Nanobody variants against a Geobacteraceae PilZ domain-containing protein

This site on a PilZ domain-containing protein from Geobacteraceae poses a mixed chemical problem. Its strands expose backbone groups available for hydrogen bonding, while nonpolar side chains lie among charged ones that are costly to strip of water. The binder is a 124-residue nanobody, numbered sequentially along the chain shown. Nothing here is measured in the lab: both the structures and the effects of mutations are computed predictions.

Target sequence: MQEKRSFSRVGFRVSALVQSEDVVLKGEVRDLSLHGLYLETDQQIPIGAPVEVTIYLTDTEDPVVINVSGSVARSMPGGIGCIFEKMDVESFAHLRSVISYQGGDESKVMAEFAAFAAAKSHHV

Starting nanobody: QVQLQESGGGLVQPGSSLRLSCAASGFTLEDNNMHWVRQAPGKGPEWVSSISGGRGITNYATSVKGRFSISRDNPSKTLYLQMNSLRPEDSAVYYCARLFVDLTGPDPTLHIYRGQGTQVTVSS

Predicted structure:
């Protein structure tokens, strides 16, 4: 079962950029979960296309962002649905904080993430 | 090719200081979130500290906050961990790392990309 909490509004506008090779889209984020989002837009990107998504959680000069790699799972006249595949741990911590309505003490969320996630070490 | 090489560990007495170094190559250090992670014998990895790409916003585990300081020197491509007021419980192998979450499987998994590590031993 996908871990998900629905956020209709969080008291500010949540927008995102979705980049795919020839296309850059900006729009309002509708449905946000640990596994994906739905972006309101009147443009389409083919299903299966790889995307780089930037979600802006604040509207300041140096916003808190979520950066995630993924792909288009749905493309409809009113918007596109993207599924998330990979993100840095900071982005994941922010996403979990937003989904849980807990707000973000980044150091606390990082410590909790390290305690709960299955870890694979890659020696580079 | 990405490479990370930790150094600066050693055997010290409680209350001592050490500065760990991490030589980084194959990526732009200042553009990437970087982490220190430690692992004591028989225990899982424990997140210690991070510094964000760009602005260099720092975060610390509660167990080290106020005693440890993360920094970087972009010209020398080196990440540092200054460890003050060392305690026996700080004894571990310390790794500099890049941390990512993979969401393509049924559960999120943490991937730790790190070097060989440097041993810190604090004992009287």
């Amino acid at each position: 079962m996908q871990e998900k909490r629905s956020f209709s509004r969080v008291g500010f506008r949540v927008s995102a950029l979705v980049q795919s090779e020839d296309v850059v889209l900006k729009g309002e984020v509708r449905d946000l979960s640990l596994h994906g989002l739905y972006l309101e837009t009147d443009q389409q990107i083919p299903i299966g296309a790889p995307v780089e998504v930037t979600i802006y959680l604040t509207d300041t000069e140096d916003p808190v962002v979520i950066n995630v790699s993924g792909s288009v799972a749905r493309s409809m006249p009113g918007g596109i649905g993207c599924i998330f595949e990979k993100m840095d741990v900071e982005s994941f911590a922010h996403l979990r904080s937003v989904i849980s309505y807990q707000g973000g003490d980044e150091s606390k969320v990082m410590a909790e993430f390290a305690a709960f996630a299955a870890a694979k070490s890659h020696h580079v | 090719q990405v490479q990370l090489q930790e150094s600066g560990g050693g055997l010290v007495q409680p209350g001592s200081s050490l500065r760990l170094s991490c030589a980084a190559s194959g990526f732009t250090l200042e553009d990437n979130n970087m982490h220190w992670v430690r692992q004591a014998p028989g225990k899982g990895p424990e997140w210690v500290s991070s510094i964000s790409g760009g602005r260099g916003i720092t975060n610390y585990a509660t167990s080290v906050k106020g005693r440890f300081s993360i920094s970087r020197d972009n010209p020398s491509k080196t990440l540092y961990l200054q460890m003050n007021s060392l305690r026996p419980e700080d004894s571990a192998v310390y790794y500099c790392a890049r941390l990512f979450v993979d969401l393509t499987g049924p559960d999120p998994t943490l991937h730790i990309y790190r070097g060989q590590g440097t041993q810190v031993t604090v004992s009287s």

Each trial mutates the parent sequence, meaning the best nanobody so far, and is compared with it.

1. N59Q in CDR2 comes with T109Q in CDR3. Of the parent sequence and this variant, the better predicted binder is the parent, by far. Binder N59 rests against helical target S107, while binder T109 has no stable partner. The variant cannot be placed reliably, so contacts do not explain the drop.

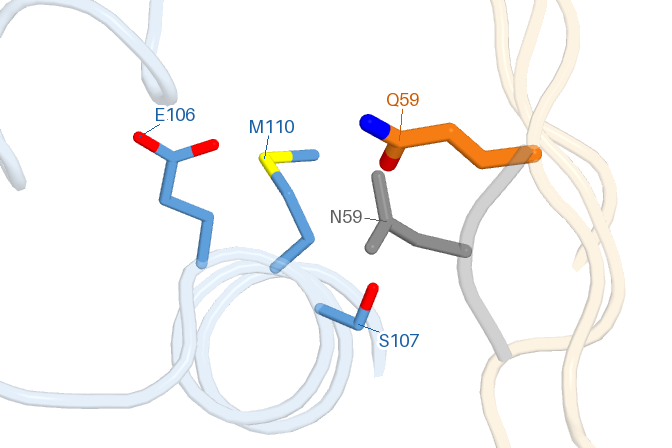
N59Q near target E106, S107 and M110, with the old side chain gray, the new one orange and target residues blue. The close-ups each come from a single predicted structure, whose polar contacts are dashed; a bond that most other predictions lack is treated as absent in the text.

2. D102N and L103V change adjacent CDR3 residues. Predicted engagement of the target intensifies, and both are carried forward. Binder residue 102 only grazes target E85 in either form. Like leucine, V103 packs against target F84, E85 and F92 and pairs with the E85 backbone, but it adds contact with target M87 and a backbone hydrogen bond to target H35. The shorter side chain may seat the loop better, although this trial does not separate the mutations.

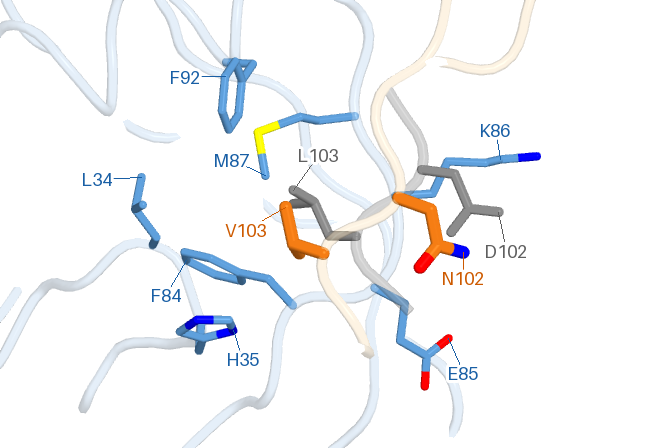
L103V and D102N with target H35, F84, E85, M87 and F92.

3. With N102D alone, the nanobody is predicted to grip the target far worse, so N102 stays. The asparagine only brushes target E85, and the variant has no reliable pose. That slight contact does not explain so large a loss.

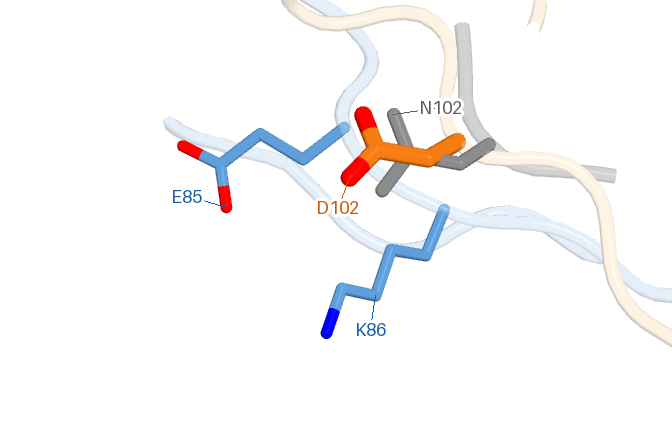
N102D beside target E85 and K86.

4. The variant with V103L and Y113N in CDR3, modelled with the target, is seemingly a much weaker binder and is dropped. In the parent sequence, V103 sits among target F84, M87 and F92, and binder Y113 covers target V124. Both nonpolar contacts may suffer, but no dependable pose is available to show this.

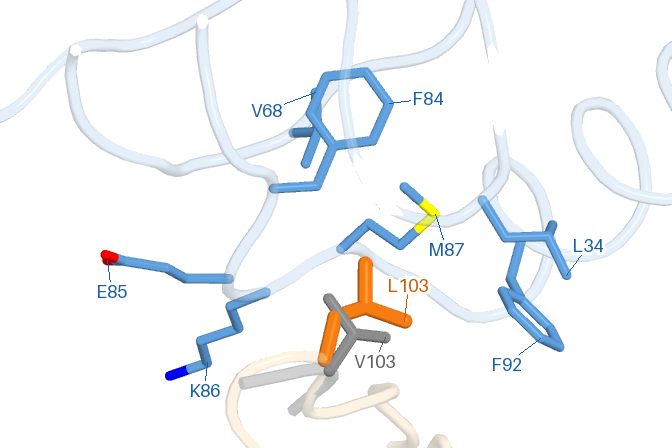
V103L among target L34, F84, M87 and F92.

5. The bottom line on H111F in CDR3 is improved predicted binding, and it joins the parent sequence. Histidine contacts target V124, whereas phenylalanine lies against target K120 in a shifted pose. A nonpolar ring plausibly suits the hydrocarbon stem of lysine, enough to offset contacts lost elsewhere, including that of binder W47 with target F113.

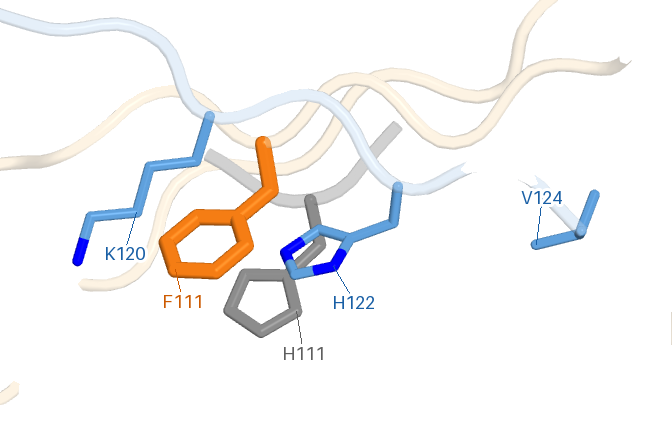
H111F with target K120, H122 and V124.

6. From what the model says, L99D in CDR3 likely diminishes binding greatly, and it is not kept. Binder L99 meets target V89 through both its side chain and a backbone hydrogen bond. The variant's placement is uncertain, but a carboxylate would probably be costly to bury against valine.

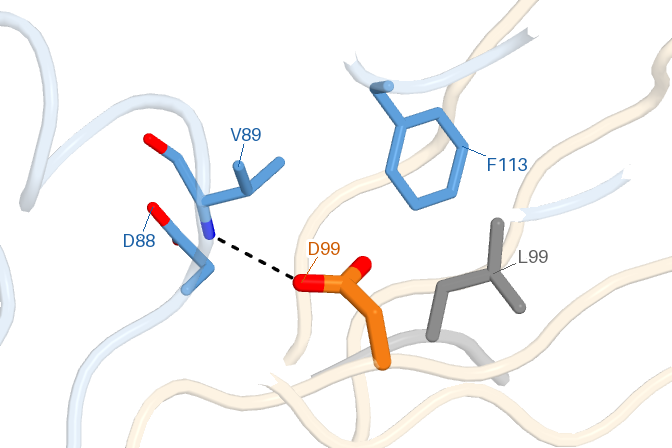
L99D near target D88, V89 and F113.

7. V103L now comes alone. Between the parent sequence and this variant, the better predicted binder is the parent. Leucine keeps the same packing partners and the backbone pairing with target E85, but loses the backbone hydrogen bond to target H35. Its extra length may hold the loop out of position.

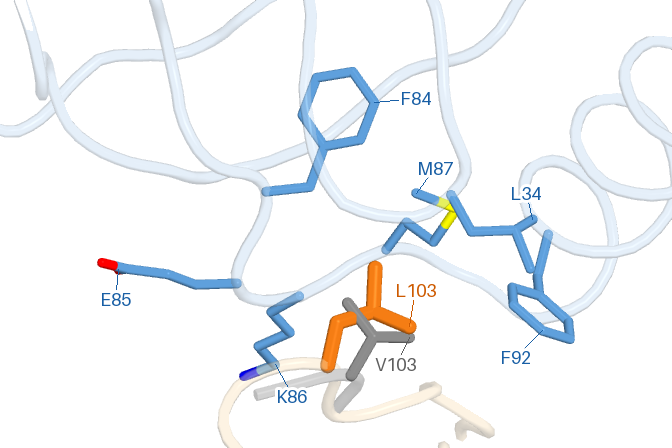
V103L with target F84, E85, M87 and F92.

8. With P108Y in CDR3, predicted engagement of the target wanes sharply, so proline stays. Proline rests on target F92. Tyrosine also reaches target L34, H35 and F116 and hydrogen-bonds to that histidine, while the pose shifts. The added contacts may not repay the loss of proline's rigidity or the cost of fitting a large ring.

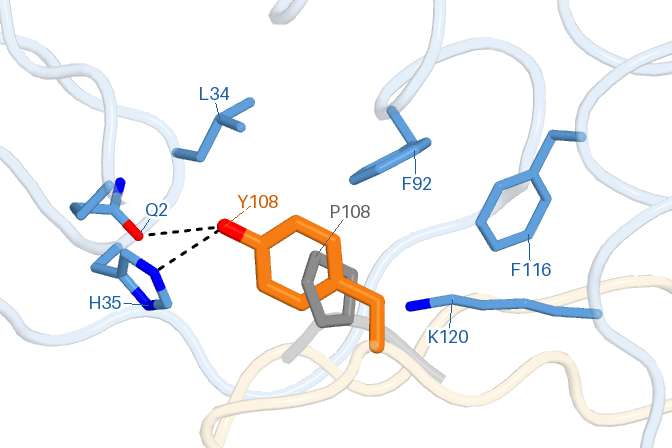
P108Y near target L34, H35, F92 and F116, with the old binder laid onto the new pose.

9. With F100Y and T109I in CDR3, the nanobody is predicted to grip far worse, and neither is kept. Either ring at binder position 100 lies along target K86, M87 and D88, while isoleucine loses threonine's contact with target K120. That loss or a poorly accommodated tyrosine hydroxyl could be responsible.

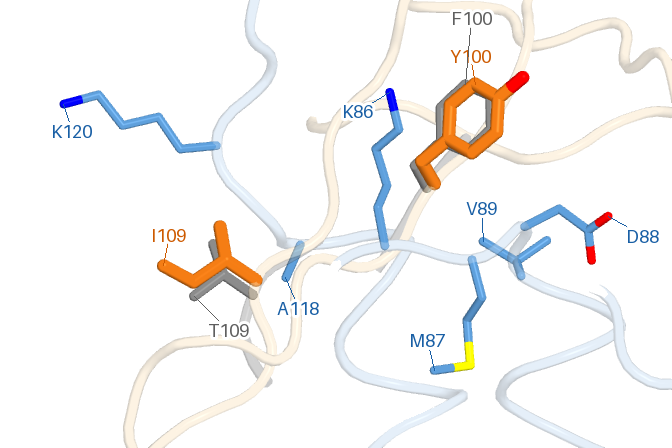
F100Y and T109I with target K86, M87, D88 and K120.

10. The variant with V103I and L110F in CDR3, modelled in the complex, appears to be a weaker binder and is set aside. Isoleucine preserves valine's contacts and adds target L34. Phenylalanine meets target V89, F113 and F116, giving up leucine's contact with target A119 and backbone pairing with target K120. The lost pairing is a plausible cost, though neither mutation is isolated.

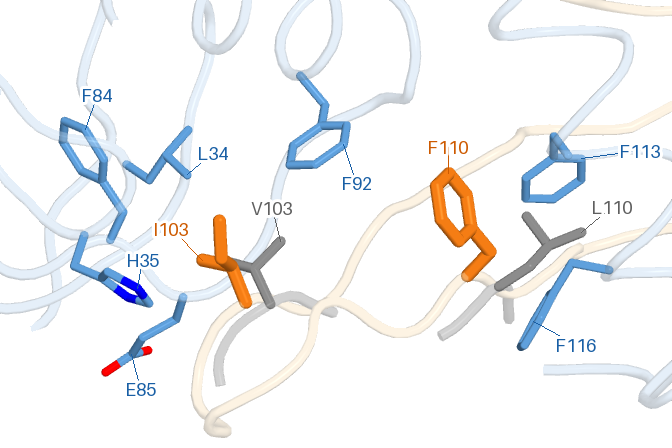
V103I and L110F with target L34, F84, F92, F113 and F116.

11. The bottom line on N102K is that predicted binding is essentially unaffected, and the parent sequence stands. Asparagine skims target E85 and K86, whereas lysine packs against K86. A positive charge near this acidic and basic pair brings no evident benefit.

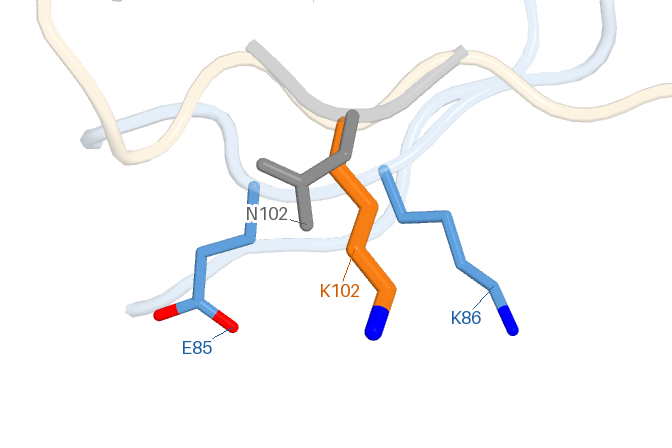
N102K beside target E85 and K86.

12. According to the model, N102D with F111L likely enhances binding, and both are carried forward. Aspartate only grazes target E85, while leucine keeps the contact with target K120 and adds target K86, perhaps fitting between the lysine stems. Since N102D is heavily penalized in trial 3, its effect seems to depend on the surrounding sequence or pose, and simple charge repulsion cannot explain both results.

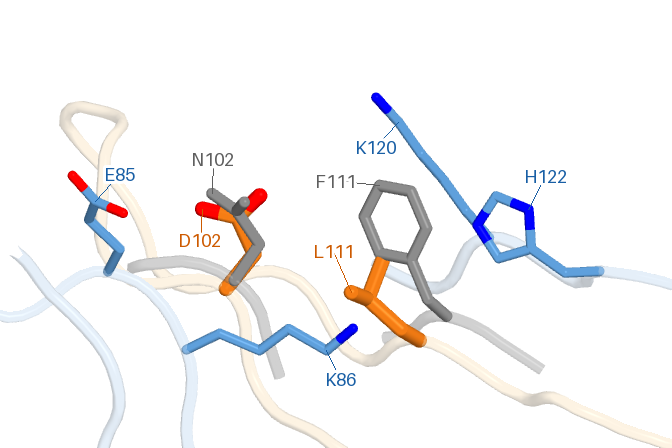
F111L and N102D with target E85, K86, K120 and H122.

13. T104I and L110V both lie in CDR3. Of the parent sequence and this variant, the parent is the better predicted binder. Binder residue 104 still touches target E85, and residue 110 keeps its packing with target F113 and A119 and its backbone bonds to target A118 and K120. The unchanged contacts leave the decline unexplained.

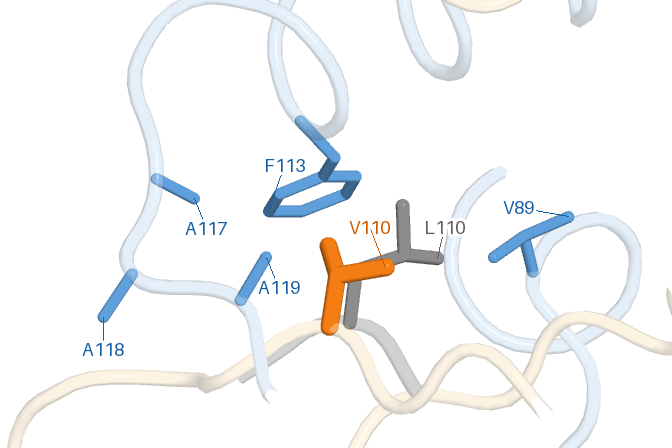
L110V near target F113, A118 and A119.

14. With V103L and L111R, predicted engagement wanes steeply, and the variant is dropped. It yields no trustworthy pose. Leucine at binder position 103 is already unfavorable alone, and arginine may add repulsion where binder L111 meets target K86 and K120.

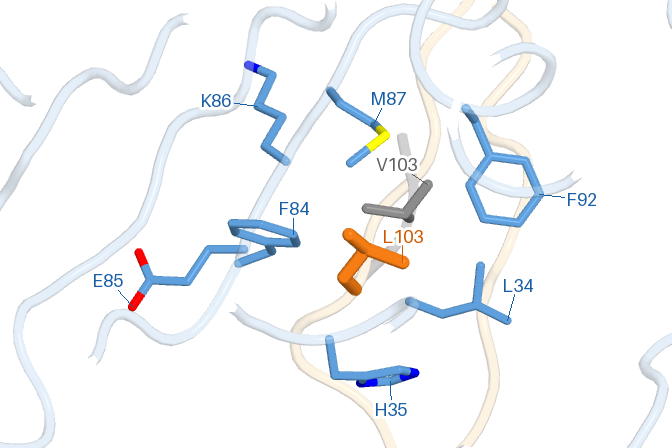
V103L among target H35, F84, M87 and F92.

15. With V101F and L111Q in CDR3, the nanobody is expected to grip much worse, so neither is kept. Phenylalanine retains valine's backbone bond to target M87 and packing with target V89 and F92, but loses target F113. Glutamine makes no lasting contact with the target lysines, and binder L110 loses its backbone bond to target A118. Bulk at 101, polarity at 111 or both may unsettle the loop.

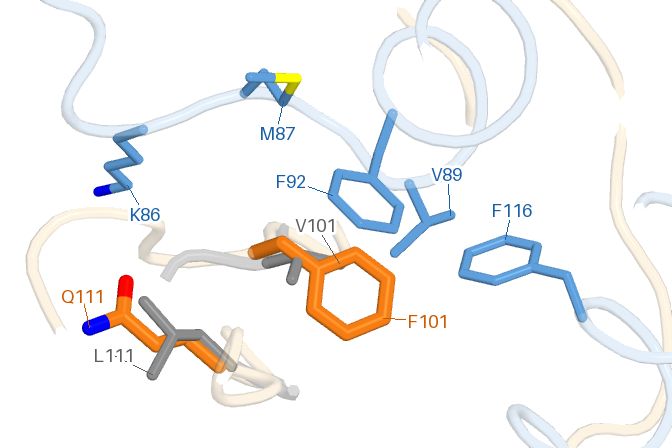
V101F and L111Q near target K86, M87, V89 and F92, with the old binder laid onto the new pose.

16. The N33Y variant in CDR1, modelled with the target, is seemingly a far weaker binder and is not kept. In the parent sequence, binder N33 and H35 both hydrogen-bond to target E90. Tyrosine still touches E90 but bonds to target E106 instead, and both bonds to E90 vanish, as does the backbone bond between binder L110 and target A118. The larger ring probably deprives the E90 carboxylate of well-placed donors.

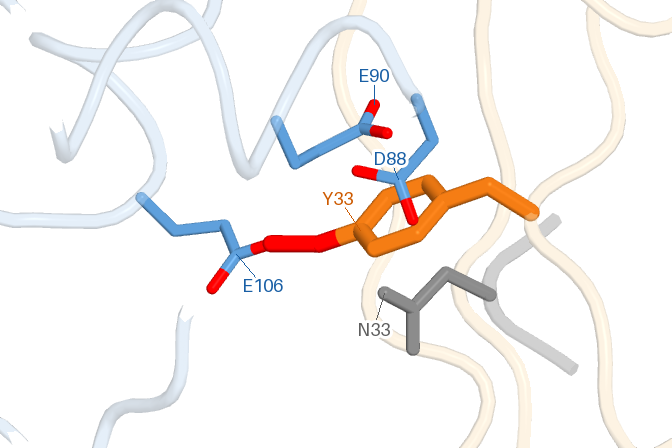
N33Y with target D88, E90 and E106.

The best design overall is the trial 12 variant, predicted to bind far better than the start. It differs from the start by L103V and H111L, with position 102 back at aspartate.

Final nanobody: QVQLQESGGGLVQPGSSLRLSCAASGFTLEDNNMHWVRQAPGKGPEWVSSISGGRGITNYATSVKGRFSISRDNPSKTLYLQMNSLRPEDSAVYYCARLFVDVTGPDPTLLIYRGQGTQVTVSS

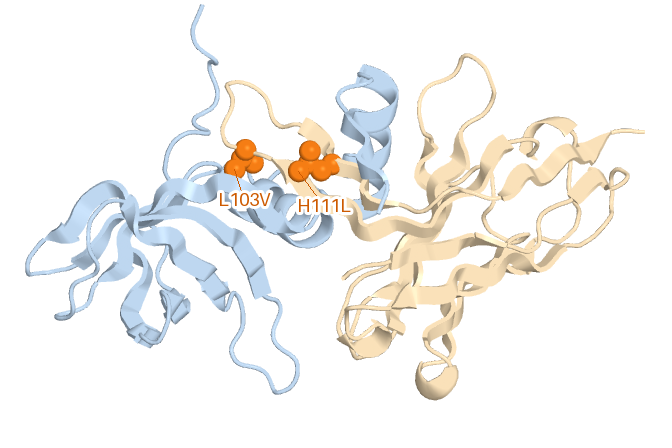
The final complex, with the target pale blue, the binder pale orange and side chains that differ from the start as orange spheres.

The predictions favor a CDR3 that pairs its backbone with two stretches of the target. Binder L99, V101 and V103 bond to target V89, M87 and E85, while binder L110, I112 and framework R114 follow target A118 to V124. Around them, binder N33 and H35 hydrogen-bond to target E90, and binder R55 forms a salt bridge with target D62.

The favored binder side chains are mostly nonpolar and moderate in size: valine at 101 and 103, leucine at 99 and 110, and leucine at 111 against the target lysines. Phenylalanine at 100, proline at 108 and threonine at 104 and 109 are worth retaining, though several of these preferences rest on paired mutations. Position 102 accepts different polar residues depending on context. The predictions argue against aspartate at 99, leucine at 103, tyrosine at 33 or 108 and, less certainly, large rings at 101 or 110 and polar or positive residues at 111.